Mutational analysis of a minibinder against a carboxymuconolactone decarboxylase family protein

The target was a carboxymuconolactone decarboxylase family protein from Campylobacterales.

Target sequence: SKSLSISFFVNDFLSANCFGDYYTRNGLDLKTRELLTLVYLISLGGVDNQVKAHISGNLNMGQSREDLLNIIAALIPYIGYPRALNAIAVLDGLTLKA

Starting binder sequence: SSSALMRLIKVVAQIVAKLNKILGRNGPINDELASALEDVFDRLFDRLYDRVQSGDPPPEPLEDYDEVLEEIEAEARRHREERASSS

Predicted starting complex, target first:
Amino acid sequence: SKSLSISFFVNDFLSANCFGDYYTRNGLDLKTRELLTLVYLISLGGVDNQVKAHISGNLNMGQSREDLLNIIAALIPYIGYPRALNAIAVLDGLTLKA
Amino acid sequence: SSSALMRLIKVVAQIVAKLNKILGRNGPINDELASALEDVFDRLFDRLYDRVQSGDPPPEPLEDYDEVLEEIEAEARRHREERASSS
Repeated sequence: SKSLSISFFVNDFLSANCFGDYYTRNGLDLKTRELLTLVYLISLGGVDNQVKAHISGNLNMGQSREDLLNIIAALIPYIGYPRALNAIAVLDGLTLKA
Repeated sequence: SSSALMRLIKVVAQIVAKLNKILGRNGPINDELASALEDVFDRLFDRLYDRVQSGDPPPEPLEDYDEVLEEIEAEARRHREERASSS
């Protein structure tokens, strides 16, 4: 019960700022949670092993290469090119055979 | 493909960019600290998942956000102090 405040903060803050329909309607599934984990790891920087593991996990959970590329590109205004390009290179290594 | 999901993704990136500024991080962090920060974010996402499953009302937003940031900041500071004291 004392931990419930953080869940309300995130949900309520995001709901007030345009995200509430997603959370209140469908709940947070494991696929979405894995994607958010990948997003913050890419944004942190300097955690290449963790980024690689979570890109692989997201692909295994059904995210496509194209969806992940679009997500990473959308991060550029907030995290800059070096972190985004690093994540793209990791994704290419896992998704491109040639 | 949901626009709500994409906005959430961007907010998460903004939070982490703010944390990087506050913590003064330069260059890569070790896997142990990365795992500790992952644990904090997993607890955040687990609590959100549990609240939606239980149907409880959402909490006060600013109070919980500050607590998460303080926890992450303290963990990162502890790691920096350990590196500095190993000289």

All structures and binding outcomes described here were computed predictions, and none was tested by experiment.

For the binder mutation I9W, predicted binding was sharply down. I9, in helix 1, had rested against target residues L35, V39 and I71, whereas the mutant could not be placed reliably on the target. Tryptophan was probably too bulky for this hydrophobic patch. The starting design remained the parent sequence.

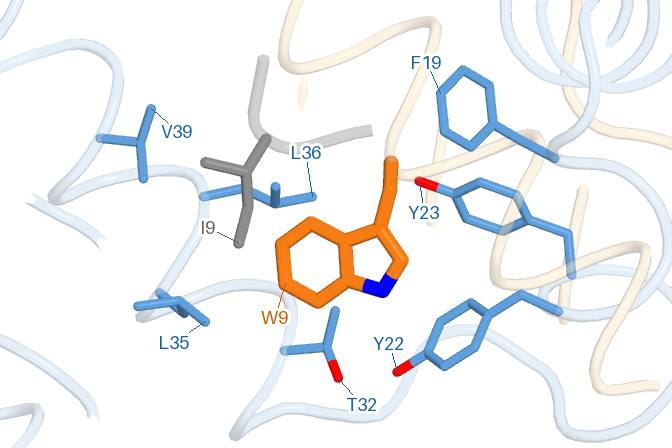
I9W laid onto the earlier pose, with the old side chain in gray, the new one in orange and target residues, including T32, L35, L36 and V39, in blue. Each close-up shows one of several predicted models, with close polar atoms joined by dashes; only those that persist from model to model count as bonds in the text.

The E38A+Y49L mutant's modelled grip was no tighter or looser than that of the parent sequence. In helix 2, A38 still touched target Y40 and L49 still touched target L28, suggesting that smaller side chains sufficed. The pose shifted, with binder D42 gaining a salt bridge to target R33 and binder L48 losing contact with target Y23. Neither mutation was kept.

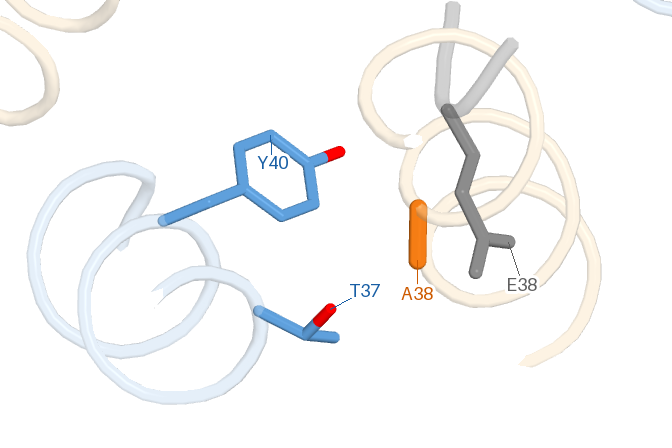
E38A beside target T37 and Y40, with the old binder laid onto the new pose.

The I9V+S35D+L48S mutant was predicted to bind about as well as the parent sequence and was set aside. In a shifted pose, the shorter V9 retained only target V39, D35 grazed target Q50, and S48 left target N11 but hydrogen-bonded to target Y23 and met L28. Binder R25 lost its bond to the target L44 backbone, and binder Y49 left target L28. Gains and losses may have cancelled.

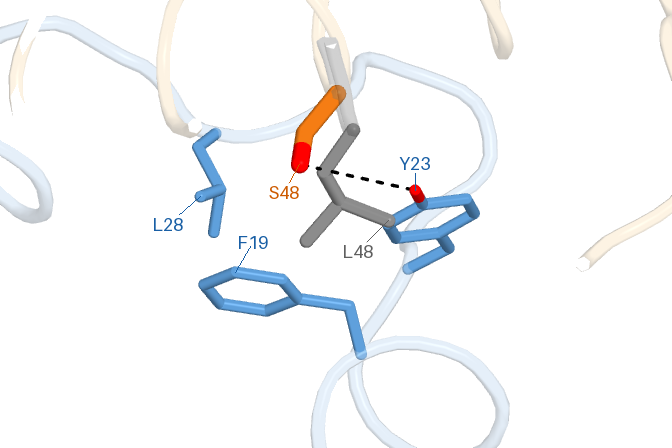
L48S beside target F19, Y23 and L28, with the old binder laid onto the new pose.

For F41K+F45Y+L48Y, computed binding fell steeply, and the parent sequence stood. Binder F41 had lain against target Y40, F45 against target R33, L36 and Y40, and L48 against target N11 and Y23. No dependable pose emerged for the mutant. Burying a charge and new hydroxyl groups on this nonpolar face of helix 2 was plausibly costly, although the individual effects were not separated.

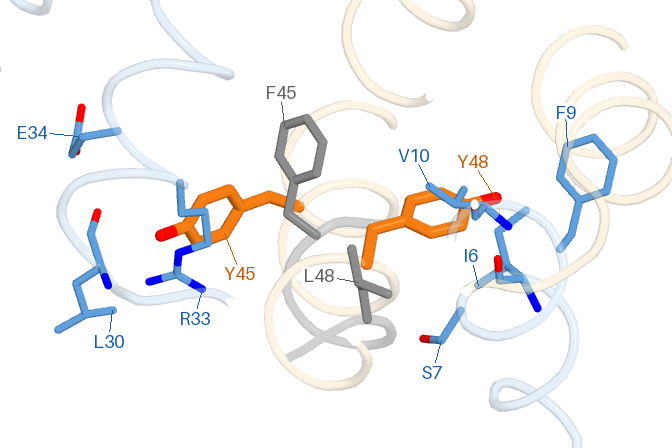
F45Y and L48Y laid onto the earlier pose, near target I6, S7, V10 and R33.

The A4I+F41L mutant's predicted grip was looser than before, and it was rejected. Binder A4 had contacted target Y22, and F41 target Y40, but the mutant's placement was uncertain. Crowding by the branched isoleucine or an altered fit of leucine against the tyrosine ring could have been responsible.

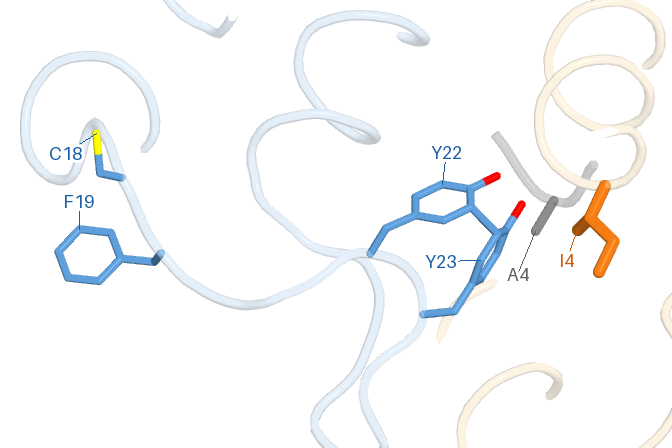
A4I with target C18, F19, Y22 and Y23.

The L8F+V12F+D46W mutant was predicted to bind far worse and was discarded. Binder L8 had nestled among target F19, Y23 and L36, V12 had sat against target V39 and Y40, and D46 had formed a salt bridge with target R33. The mutant had no well-defined binding mode. The larger rings may have overfilled the interface, and tryptophan could not supply the charge of aspartate.

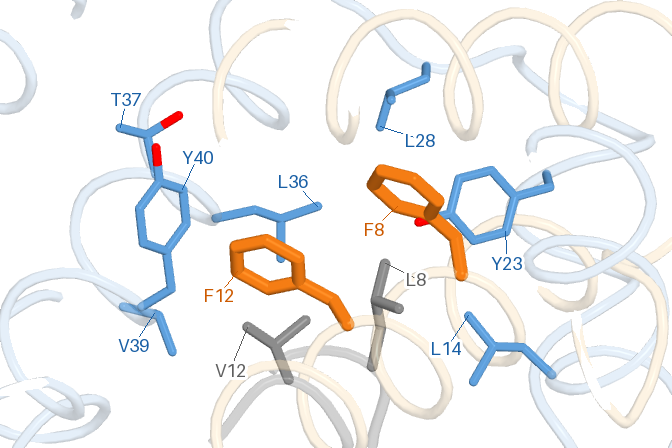
V12F and L8F laid onto the earlier pose, near target Y23, L36, V39 and Y40.

For V12G+L37R+E60R, expected binding was far lower, with no trustworthy pose. Glycine removed the side chain that had met target V39 and Y40 and may have destabilized helix 1, while arginine put a charge where binder L37 had touched target L44. Binder E60, in a loop, had made no lasting contact. Lost hydrophobic packing was a likely cause, and the parent sequence was retained.

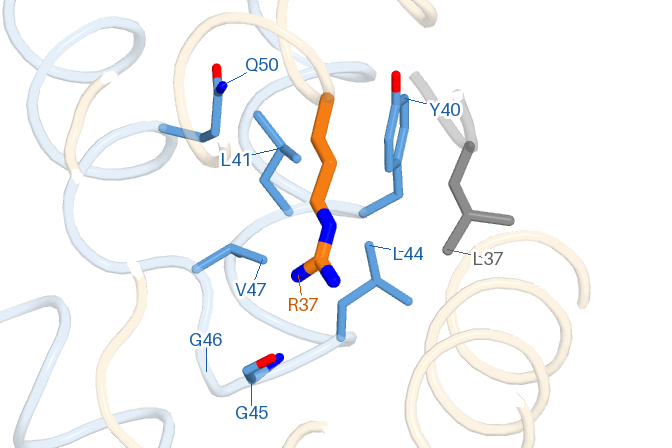
L37R laid onto the earlier pose, near target Y40, L41, L44 and V47.

The F41L+D64P mutant's modelled hold was weaker than before, and it was not kept. Binder F41 had leaned on target Y40, while D64 had only brushed target F9; the mutant could not be positioned with confidence. Its decline and that of A4I+F41L cast suspicion on the shared F41L, but proline might also have disturbed helix 3.

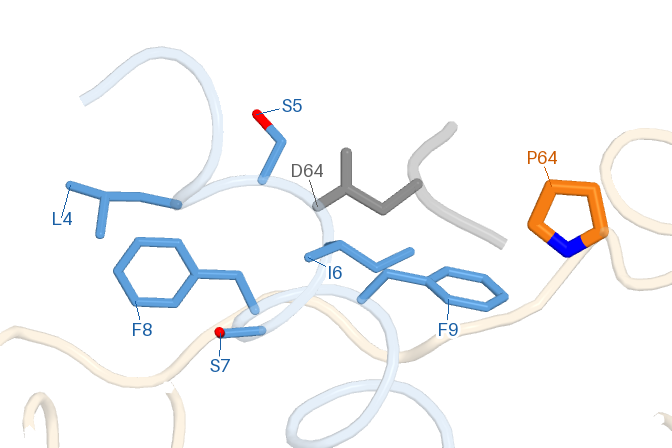
D64P laid onto the earlier pose, near target residues L4 through F9.

The D42Q mutant was predicted to bind far better and became the parent sequence. In helix 2, D42 had only skimmed target T37 and Y40, whereas Q42 hydrogen-bonded to target R33 and T37 and lay along the arginine. Glutamine reaches farther than aspartate and can both donate and accept hydrogen bonds, which probably suited this polar site. As the pose shifted, the binder A34 backbone bonded to target Y40, binder F45 met target T37, and binder L48 left target Y23.

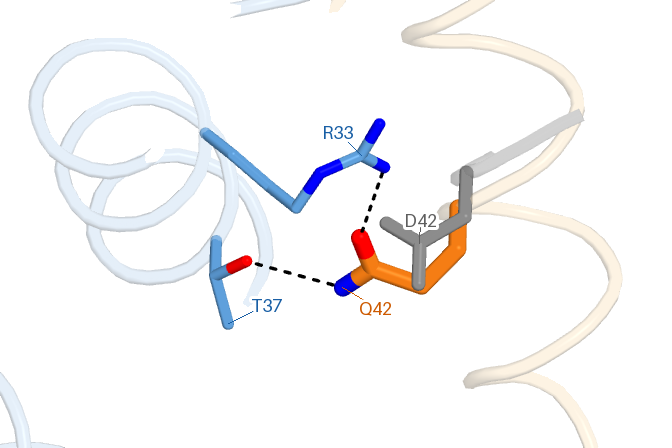
D42Q beside target R33 and T37, with the old binder laid onto the new pose.

For L19F, predicted binding was flat. Neither leucine nor phenylalanine at this helix 1 position made a persistent contact with the target, which probably explained the indifference. Binder Y49 gained a hydrogen bond to the target G27 backbone without evident benefit, and the mutation was not adopted.

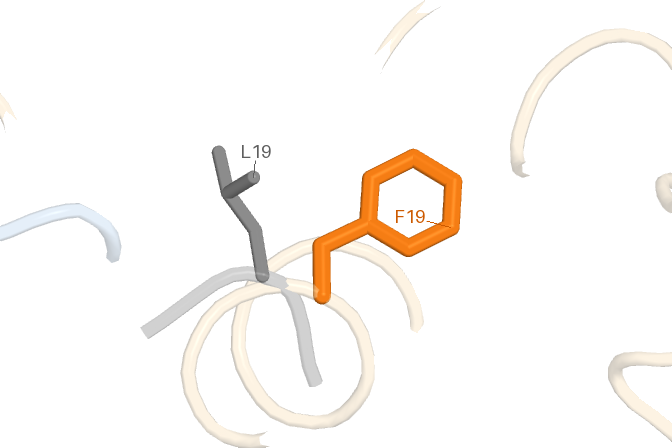
L19F with the old binder laid onto the new pose and no target residue near enough to draw.

The L5V+N20R mutant's computed grip was tighter than before, and both mutations were carried forward. Binder position 5 moved from target L35 to T32. N20 had hydrogen-bonded to the backbone of target S43 and L44; R20 kept the L44 bond and lay against target L44 and R83, despite the latter's like charge. Binder R25 lost its bonds to the target L44 and G45 backbone but also its own proximity to R83, and the binder D31 backbone bonded to target Q50. Arginine's long side chain may have added useful packing, although neither mutation was tested alone.

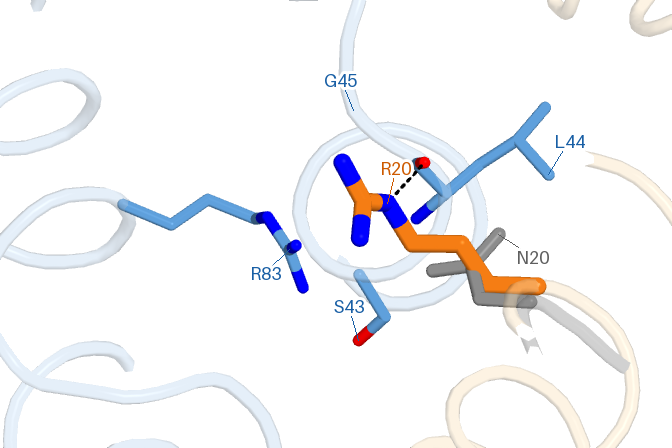
N20R with target S43, L44, G45 and R83.

The A34F+L37W mutant was expected to bind far worse and was dropped. F34 contacted target Y40, L41 and Q50, and W37 met target L44, where L37 had only grazed target Y40. However, the backbone hydrogen bonds from binder A34 to target Y40 and from binder D31 to target Q50 disappeared. The large rings may have held the start of helix 2 away from the surface.

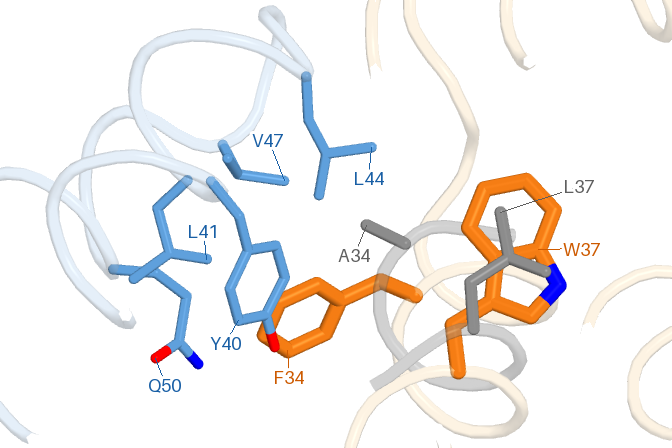
A34F and L37W with target Y40, L41, L44, V47 and Q50.

For V5L+F41M+P58D, predicted binding was up, and the mutant became the parent sequence. The restored L5 returned from target T32 to L35, which binder I9 no longer touched. M41 took over the contact of F41 with target Y40, and binder loop position 58 had no stable contact before or after. Leucine's reach or methionine's flexibility may have improved the fit, but the contacts did not clearly explain the gain.

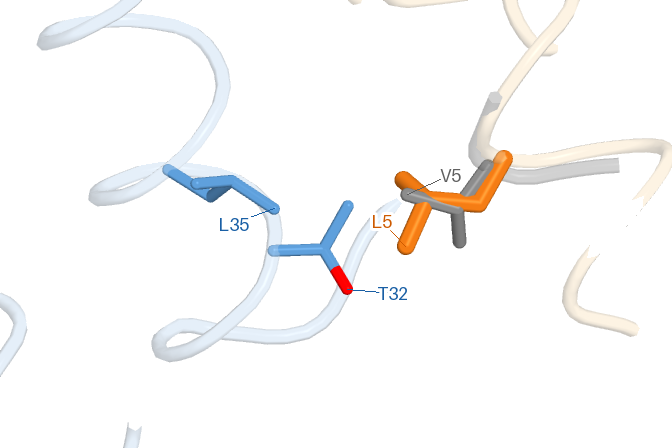
V5L with target T32 and L35.

The K10M+R20Y+I29Y mutant's modelled grip was much looser than before, and it was rejected. M10 preserved the contact of K10 with target Y78. Y20 lay against target L44 and R83 but lacked arginine's hydrogen bond to the L44 backbone, and Y29 lost the loop contact that I29 had made with target L44. Binder D31 also lost packing against target Q50. These losses apparently outweighed any relief of repulsion near target R83.

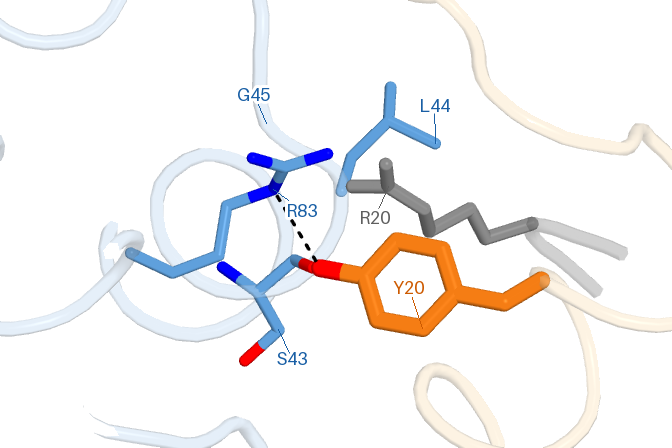
R20Y with target S43, L44, G45 and R83.

The D31K+A34V+M41I mutant was predicted to bind about as well as the parent sequence, which was retained. D31 had contacted target V47 and hydrogen-bonded to target N49 and Q50, whereas K31 merely rested on Q50. V34 exchanged alanine's contacts with target Y40 and V47 for L41. I41 stayed against target Y40, now joined by binder F45. New nonpolar contacts may have offset the lost hydrogen bonds.

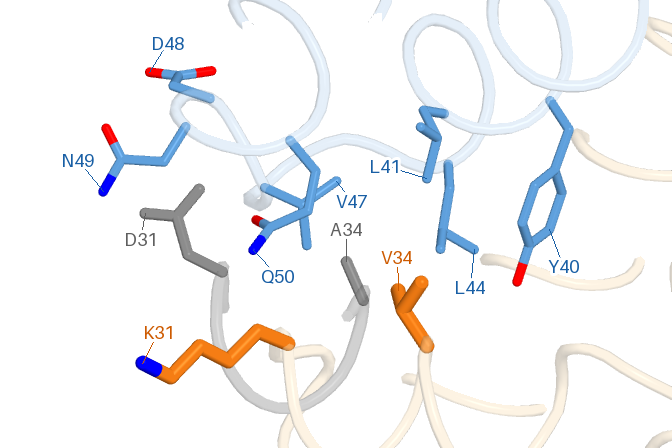
A34V and D31K with target Y40, L41, V47, N49 and Q50.

For Q14A+S35V, computed binding was essentially unchanged, and neither mutation was kept. A14 still reached target Y78, suggesting that the glutamine amide contributed little there. V35 made fuller contact with target Q50 than serine had, without an apparent advantage.

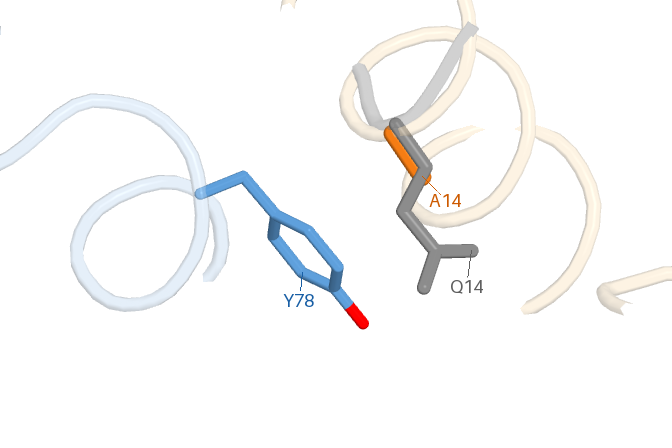
Q14A with target Y78.

The S1D+A4I mutant's predicted hold was neither firmer nor weaker than before. Neither position at the binder's N-terminal end engaged the target consistently, before or after mutation, so the added charge and bulk probably had little to act on. The parent sequence stayed in place.

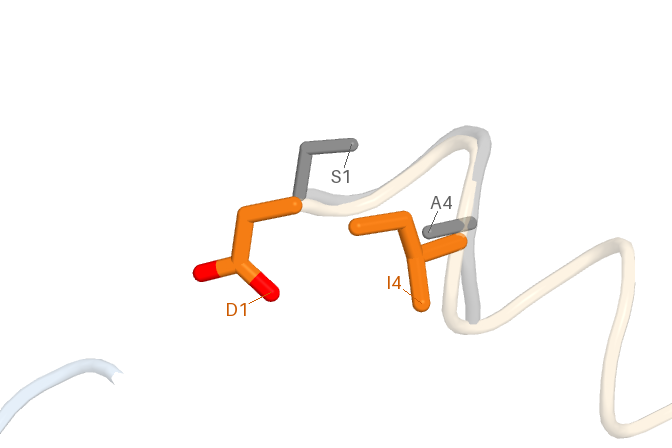
S1D and A4I, with no target residue near enough to draw.

The S1D+E38M mutant was modelled to bind about equally well and was not adopted. Binder position 1 again had no regular contact. E38 had touched target T37 and hydrogen-bonded to target H54, while M38 lay against target T37 and Y40; binder D31 lost packing against target Q50. Trading a polar interaction for a hydrophobic one appeared roughly neutral.

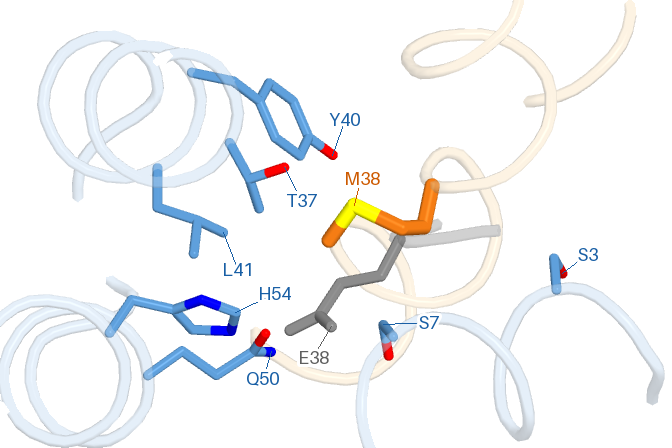
E38M with target residues including T37, Y40, Q50 and H54.

For R20S+D31E+Q42D, predicted binding dropped sharply, and the mutant was discarded. S20 kept the bond to the target L44 backbone and hydrogen-bonded to target R83, but E31 lost aspartate's contacts with target V47, N49 and Q50. D42 formed a salt bridge with target R33 in place of glutamine's hydrogen bonds to R33 and T37, and binder A13 left target Y78. Reversing D42Q probably contributed, given its large effect alone, although the other mutations may have added to the loss.

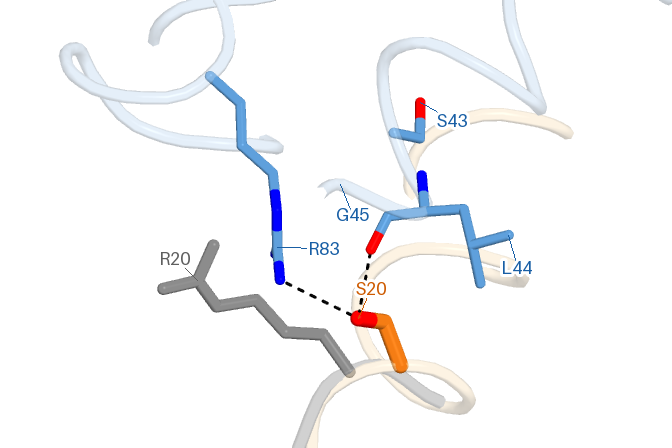
R20S with target S43, L44, G45 and R83.

The best design overall was N20R+F41M+D42Q+P58D relative to the start. It had a confidently modelled interface and was predicted to bind far better than the starting binder.

Final binder sequence: SSSALMRLIKVVAQIVAKLRKILGRNGPINDELASALEDVMQRLFDRLYDRVQSGDPDPEPLEDYDEVLEEIEAEARRHREERASSS

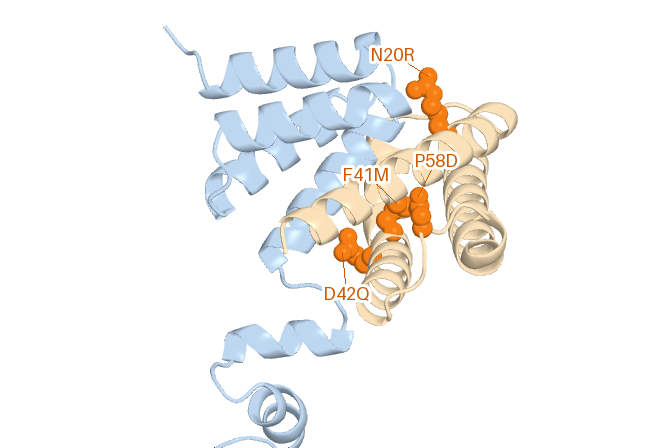
The whole final complex, with the target in pale blue, the binder in pale orange and side chains that differ from the start as orange spheres.

Taken together, the predictions favored a binder that covered the target's hydrophobic helical surface with moderately sized side chains from helices 1 and 2. Binder L5, I9, V12 and V16 covered target L35, V39, Y40, L44 and I71, with binder M41 against target Y40 and F45 against target L36 and T37. Position 41 did not require an aromatic ring, since methionine and isoleucine were both accommodated, although mutants carrying leucine or lysine fared worse. The clearest preference, and the only gain traced to a single mutation, was glutamine over aspartate at binder position 42, bridging target R33 and T37.

Around this core, the favored design placed R20 at the target L44 backbone, I29 against target L44, D31 at target N49 and Q50, a small residue at position 34, and D46 opposite target R33. Binder positions 1, 14, 19, 35, 38 and 49 tolerated the substitutions tried. The predictions argued against tryptophan at binder position 9. With less certainty, because the mutations came in combination, they also disfavored aromatic residues at positions 8, 12, 20, 29, 34, 37 and 46, glycine at 12, and positive charge at 37 or 41.